Designing a minibinder against acetate CoA-transferase subunit beta

The target is Escherichia coli acetate CoA-transferase subunit beta.

Target sequence: MDAKQRIARRVAQELRDGDIVNLGIGLPTMVANYLPEGIHITLQSENGFLGLGPVTTAHPDLVNAGGQPCGVLPGAAMFDSAMSFALIRGGHIDACVLGGLQVDEEANLANWVVPGKMVPGMGGAMDLVTGSRKVIIAMEHCAKDGSAKILRRCTMPLTAQHAVHMLVTELAVFRFIDGKMWLTEIADGCDLATVRAKTEARFEVAADLNTQRGDL

Starting binder sequence: DELERAKAEFVKMYEAMSDEQQKLVLDEMVDEFDFPEDVVKKLRELLKAKDFQGMAELIAEVMEARQ

Folding the sequences together gives this model.
Amino acid sequence: MDAKQRIARRVAQELRDGDIVNLGIGLPTMVANYLPEGIHITLQSENGFLGLGPVTTAHPDLVNAGGQPCGVLPGAAMFDSAMSFALIRGGHIDACVLGGLQVDEEANLANWVVPGKMVPGMGGAMDLVTGSRKVIIAMEHCAKDGSAKILRRCTMPLTAQHAVHMLVTELAVFRFIDGKMWLTEIADGCDLATVRAKTEARFEVAADLNTQRGDL
Amino acid sequence: DELERAKAEFVKMYEAMSDEQQKLVLDEMVDEFDFPEDVVKKLRELLKAKDFQGMAELIAEVMEARQ
Repeated sequence: MDAKQRIARRVAQELRDGDIVNLGIGLPTMVANYLPEGIHITLQSENGFLGLGPVTTAHPDLVNAGGQPCGVLPGAAMFDSAMSFALIRGGHIDACVLGGLQVDEEANLANWVVPGKMVPGMGGAMDLVTGSRKVIIAMEHCAKDGSAKILRRCTMPLTAQHAVHMLVTELAVFRFIDGKMWLTEIADGCDLATVRAKTEARFEVAADLNTQRGDL
Repeated sequence: DELERAKAEFVKMYEAMSDEQQKLVLDEMVDEFDFPEDVVKKLRELLKAKDFQGMAELIAEVMEARQ
């Protein structure tokens, strides 16, 4: 199981049945492939809303935003924009899952700008935080050159400030609570020394480390 | 419109980065979005030329084709 699959699988375990979810482009699109049994979500997208379930019901012509096969609920509907809006009027986004270039100890995010897709900026990040219960960043722990992506302070232009609630990598899960960064899970086959060596951000270690972990 | 704003933000972001950051970000994007090899080669050439507008236009083309 490669790093991206491990990350996507763990993020999928964070979602709850009935959640309204925004999945960003890239790695986040894979999350829909790993929904646990009994967990069904509604994706918010530019084309309306789509009910998704576990991949066991994949349709050959039905793909997520990243072009990957995804499961369809029995009785699921492809809603047009008007019907989707009516079904979720008065609701809010329960989870927003985004990729990232960097995250820092103050929960700031530096991410790509991808022409042709909505990318949270300062105005967009405030809307996501206001409308979202949880902002989850899904990214590999280190950059391709081995350098840290989890920093004391982002060195690239910020996409959002103080926006991240949860950060999931193939090595670890971090949570941002009351202005502090907490390590709450370490992947099987990894240890604290490795996480510390590959993470420049300062973080606290949760007292219940690994007692809440999913399938990392 | 939104597309032209996104292209302008892309250019602004790259202009604010060092040469090393620009290369790293492109490498991260190529891996994250699985761009075709011919697109990757063109993007690397455009980066060498510091043609960030050309990069934004090519990426927009590729991403629109995937919708």

The structures, and every effect on binding judged from them, are computed predictions rather than measurements.

The first candidate is E28W/Q67Y. Binder E28 lies against target L101 and A143, hydrogen-bonds to the K144 backbone and forms a salt bridge with K149, while binder Q67 hydrogen-bonds to the target's G116 backbone. The candidate ranks lower than the start, which remains the reference, the best design so far. Both aromatic rings find packing partners, but the three polar links are gone, which probably outweighs the added bulk.

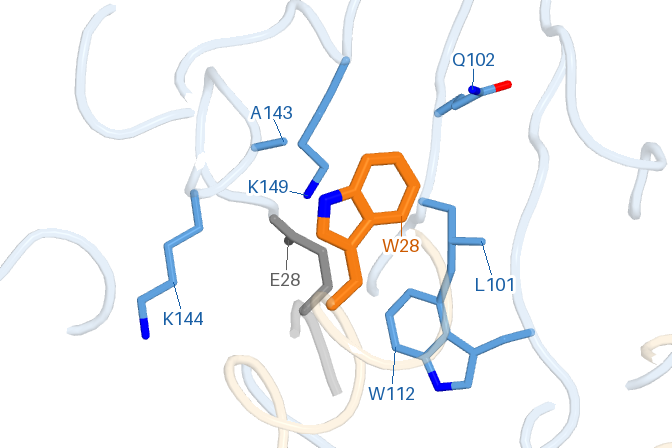
Binder mutation E28W, with the old side chain in gray, the new one in orange, and target residues including L101, Q102 and K149 in blue. In every panel, a dashed line is a polar contact in that particular model; the description keeps to bonds found in a majority of the models.

E28P/I59T changes the same glutamate along with binder I59, which touches target P115. Computed binding goes down. T59 still reaches that proline, but P28 keeps only target L101. Proline cannot form the salt bridge and may also distort the binder's second helix.

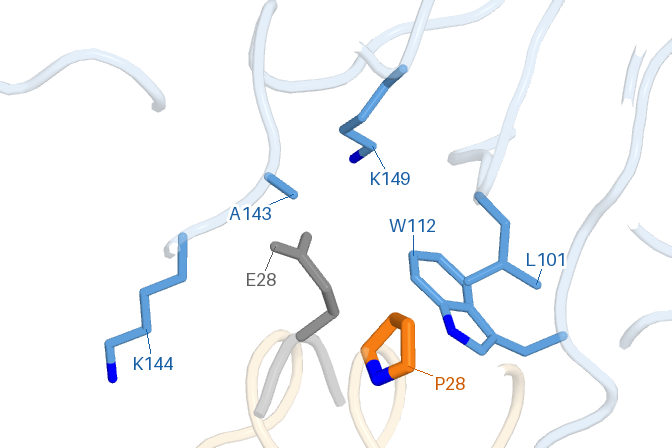
E28P beside target L101, A143, K144 and K149.

M13L/L24K/M29F replaces binder residues that rest on target V113, A143 and W112, respectively. It ranks far lower. The binder cannot be placed reliably on the target, so there are no contacts to explain the loss.

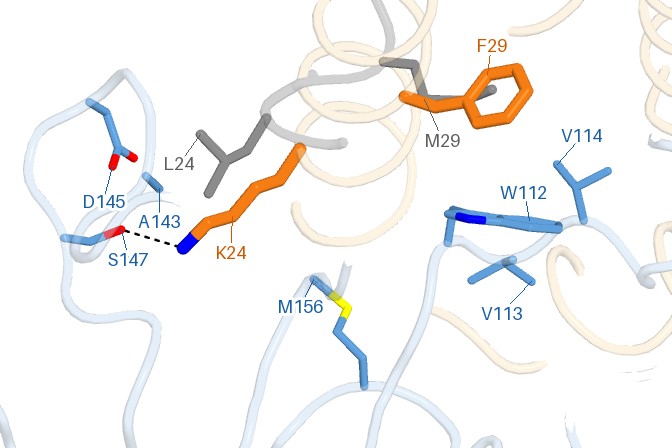
L24K and M29F with target W112, A143 and M156.

In A6E/Q21D, the original alanine touches target P115, and the glutamine contacts target M156 and hydrogen-bonds to the T155 backbone. The modelled interaction gets stronger, and this becomes the reference. E6 keeps the proline contact and adds a hydrogen bond to the target's G116 backbone, while D21 bonds to target T155 and stays against M156. Either polar contact could account for the gain.

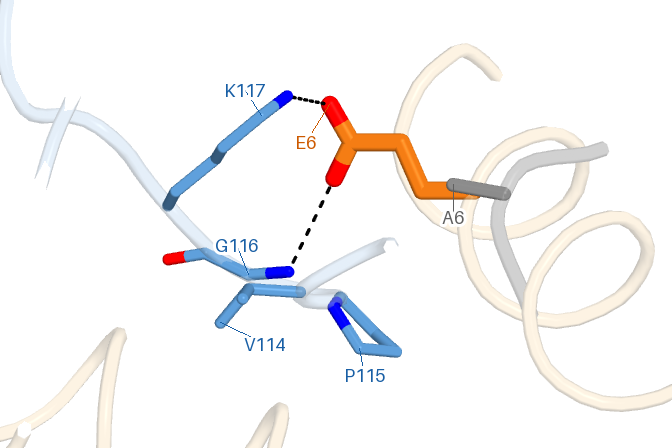
A6E next to target V114, P115, G116 and K117.

A8V/F10M/L24I alters binder A8, which has no consistent target partner, F10, which lies on target V113 and P115, and binder L24, which touches target A143. Computed binding goes up slightly, and all three mutations are carried forward. M10 keeps the same partners, I24 moves to target M156, and binder M13 picks up target P157. A better hydrophobic fit there is plausible, though no single mutation can be credited.

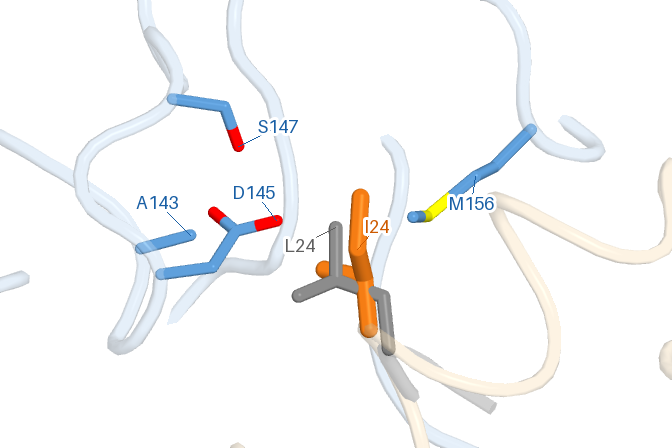
L24I near target A143, D145, S147 and M156.

E28I/E64Q replaces the glutamate paired with target K149 and another that touches target G116. This is predicted to destabilize the complex greatly. Q64 keeps its contact, while I28 meets target L101 and W112 with no link to K144 or K149. Hydrophobic contact seems a poor substitute for those polar bonds.

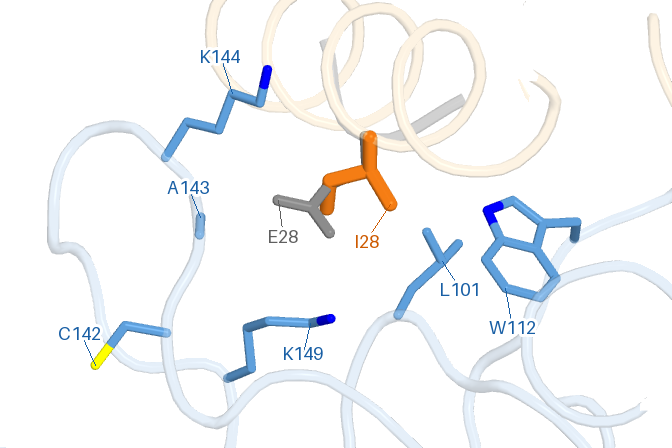
E28I with target L101, W112, K144 and K149.

E28D/I59V shortens that same E28 and binder I59, which now only grazes target V114 and P115. The candidate ranks far below the reference. D28 retains the salt bridge to target K149 but loses L101 and the K144 backbone bond. The binder shifts, and its first helix loses contacts with target P115. Charge alone may be insufficient without glutamate's reach, although I59V could contribute.

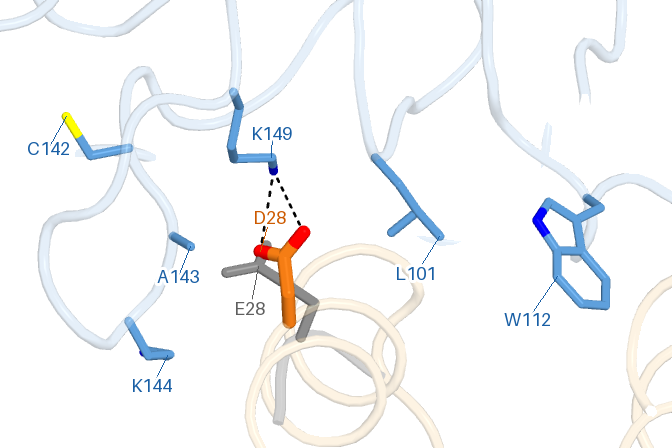
E28D beside target L101, A143, K144 and K149.

M10F/A60S restores phenylalanine where methionine touches target V113 and P115, and changes an alanine that also meets P115. The pair is predicted to be harmless but brings no gain, so the reference stays. Both new residues keep the same partners, suggesting some tolerance at these positions.

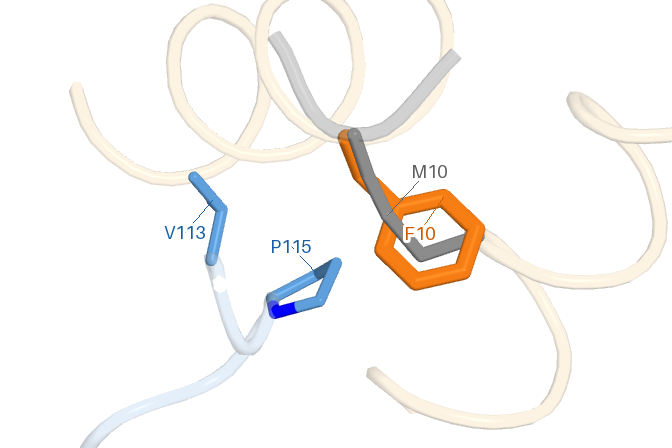
M10F against target V113 and P115.

E28Y/A60W puts aromatic rings in place of the glutamate bonded to target K144 and K149 and the alanine on target P115. Computed binding drops sharply. Y28 contacts target G100 and L101, W60 contacts target V114 and K117, and the binder changes position. Lost polar bonds and crowding by the tryptophan are both likely causes.

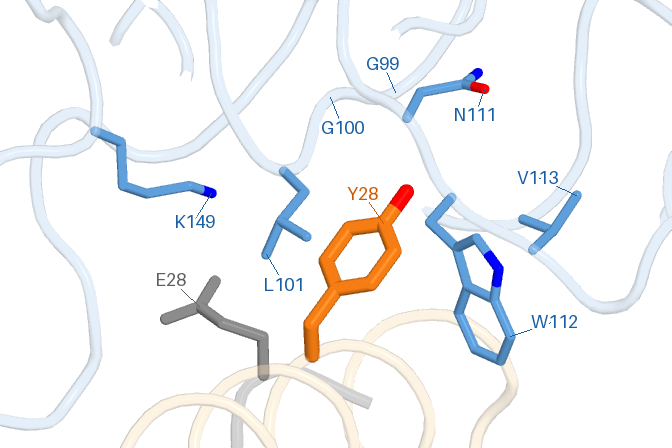
E28Y near target G100, L101, W112 and K149.

In I24R/F33V, the isoleucine starts on target M156 and the phenylalanine on target I25, W112 and V114. The modelled interaction gets weaker. R24 keeps target M156 and adds A143, but V33 loses target W112 and only brushes its other two partners. Valine probably leaves this hydrophobic patch underfilled.

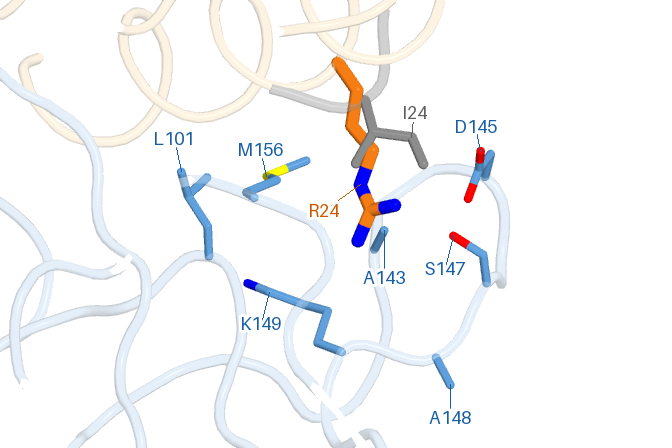
I24R with target A143, D145 and M156.

D31Q/E32T changes two acids that form salt bridges with target K4. The aspartate also pairs with target K144, and the glutamate contacts target G26, L27 and W112 and bonds to the L27 backbone. The candidate ranks far lower. Q31 hardly reaches the lysines and T32 keeps only target W112, suggesting that the charged and backbone contacts matter.

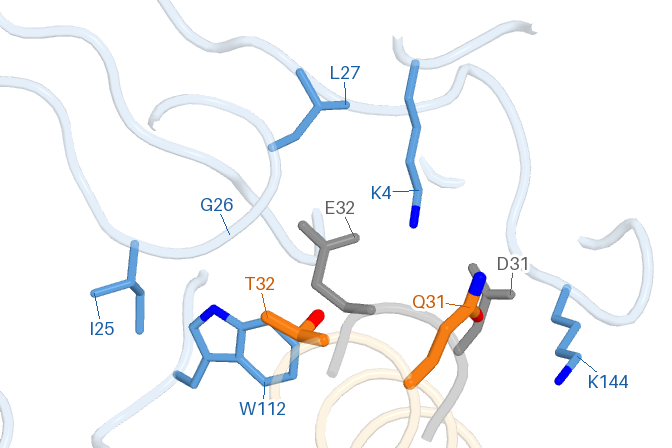
D31Q and E32T near target K4, L27, W112 and K144.

M13V/E32N/M63V shortens the same E32 and two methionines, the first on target W112 and P157, the second on target V114 and G116. The set is predicted to be very harmful. N32 preserves the bond to target L27 but not the K4 salt bridge, V13 makes only marginal contact, and V63 exchanges target V114 for K117. Lost charge and thinner packing may both contribute.

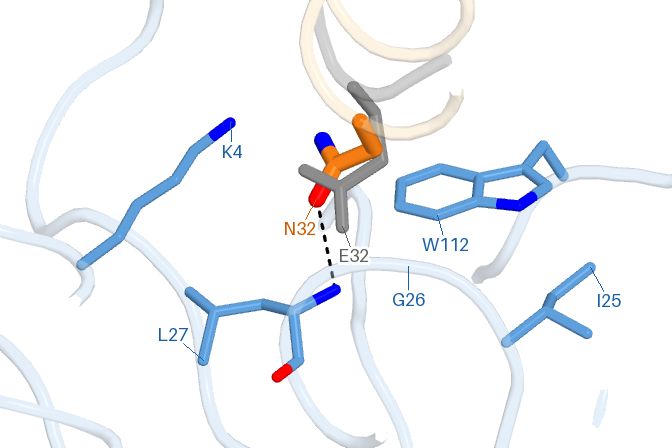
E32N beside target K4, G26, L27 and W112.

M10Y/M13F/M17Y replaces three methionines that together cover target W112, V113, P115, M156 and P157. Computed binding is essentially unchanged, and the reference is kept. The tyrosines retain their predecessors' partners, while F13 lies on target V113, P157 and T159. This surface appears to accept aromatic rings, with contacts gained elsewhere perhaps offsetting those lost, including binder E32's salt bridge.

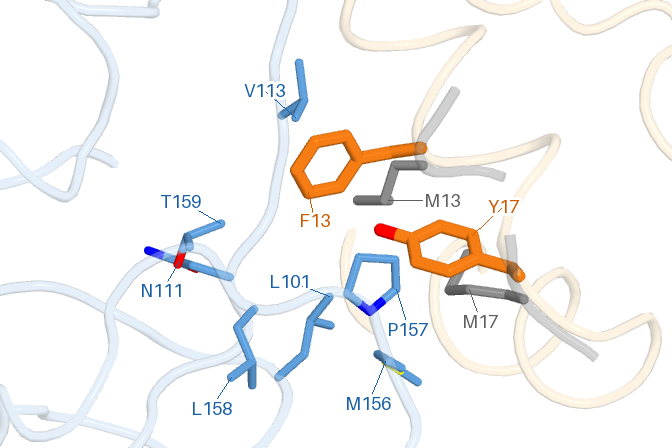
M13F and M17Y with target V113, M156, P157 and T159.

I24Y/V25L/M63Y enlarges the isoleucine on target M156, the valine on target L101 and M156, and the methionine on target V114 and G116. The modelled interaction gets much weaker. Both tyrosines add contacts, including a hydrogen bond from Y63 to target K117, but binder L25 keeps only target L101, and binder M17 leaves target M156 and P157. The extra bulk may keep the binder from seating closely.

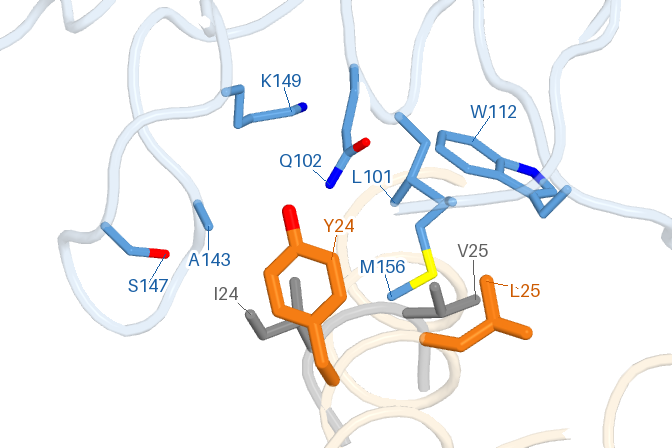
I24Y and V25L near target L101, A143 and M156.

In M17F/D31W, the methionine rests on target M156 and P157, and the aspartate bridges target K4 and K144. This ranks lower. F17 keeps both partners, while W31 lies against target K4, L27 and E140 and bonds to K4 through its own backbone. Losing both salt bridges is the likelier cause, since position 31 also loses them in the glutamine candidate.

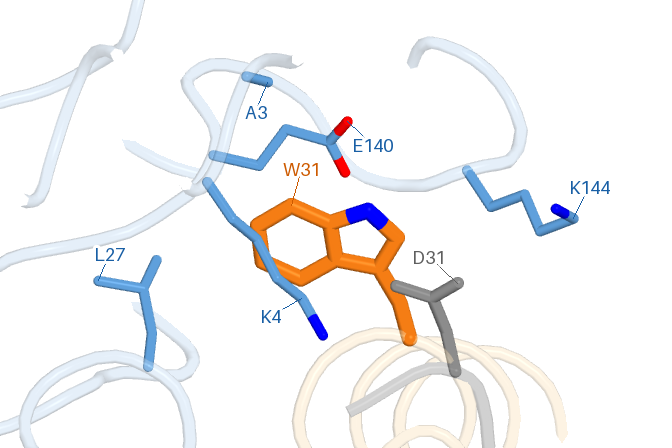
D31W with target K4, L27, E140 and K144.

D21F/M29L changes the aspartate on target T155 and M156 and the methionine on target W112. Computed binding falls steeply. F21 still touches target M156, and binder L29 still touches target W112, but the hydrogen bond to target T155 is lost and binder M13 and M17 leave target P157. That bond also disappears in the neutral M10Y/M13F/M17Y candidate, so disturbed packing may matter more.

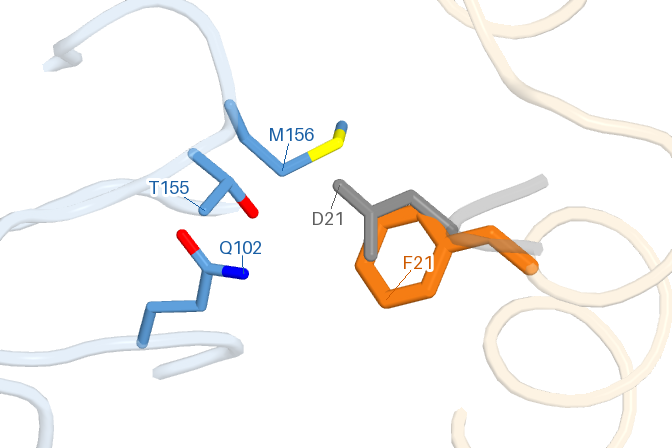
D21F beside target Q102, T155 and M156.

E20K/V25A reverses the charge of a glutamate with no lasting target contact and trims the valine on target L101 and M156. The pair is predicted to stabilize the complex and is kept. K20 also has no steady partner, A25 touches only target L101, and binder E28 gains target W112. A smaller residue at 25 may let the helix settle closer, consistent with the result for leucine, though a longer-range charge effect from K20 is possible.

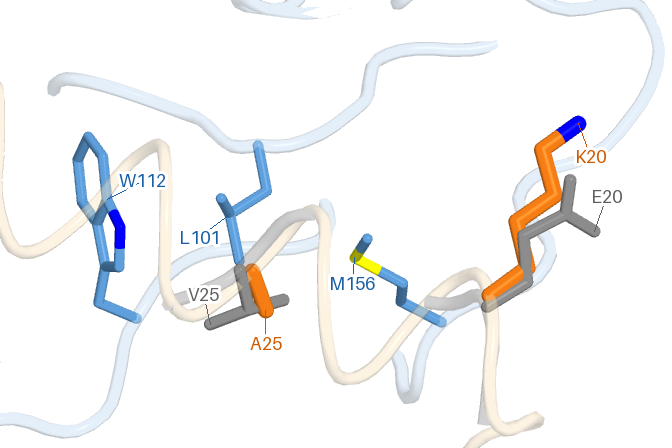
V25A and E20K with target L101, W112 and M156.

The best design overall is A6E/A8V/F10M/E20K/Q21D/L24I/V25A. It ranks far higher than the start, and its interface is predicted with confidence.

Final binder sequence: DELEREKVEMVKMYEAMSDKDQKIALDEMVDEFDFPEDVVKKLRELLKAKDFQGMAELIAEVMEARQ

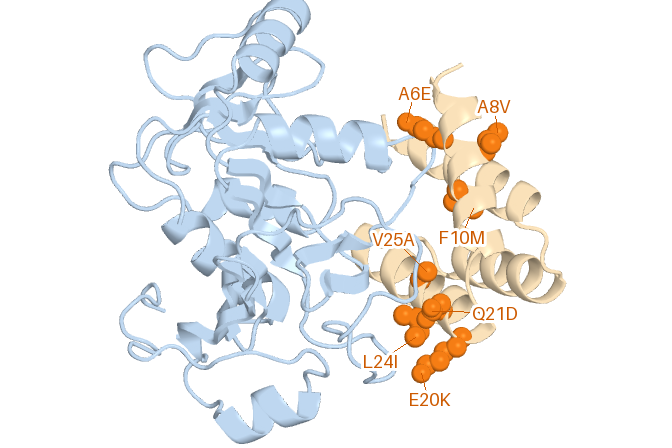
The final complex, with the target in pale blue, the binder in pale orange and side chains that differ from the start as orange spheres.

The predictions favor an acidic face on the binder's second helix: glutamate at 28 for target K149 and the K144 backbone, aspartate at 31 for target K4 and K144, and glutamate at 32 for target K4 and the L27 backbone. Binder E6 and D21, favored as a pair, supply hydrogen bonds to target G116 and T155.

Around these, the predictions favor substantial hydrophobic side chains: binder M29 and F33 against target W112 and V114, and methionines or aromatics at binder 10, 13 and 17 over target V113, P115, M156 and P157. Small residues appear to suit binder 25 and 60. The changes to avoid are neutralizing or shortening the acids at 28, 31 and 32, shrinking binder F33, and adding bulk at 21, 25 or 60. Every candidate combines mutations, so each preference for a single position remains an inference.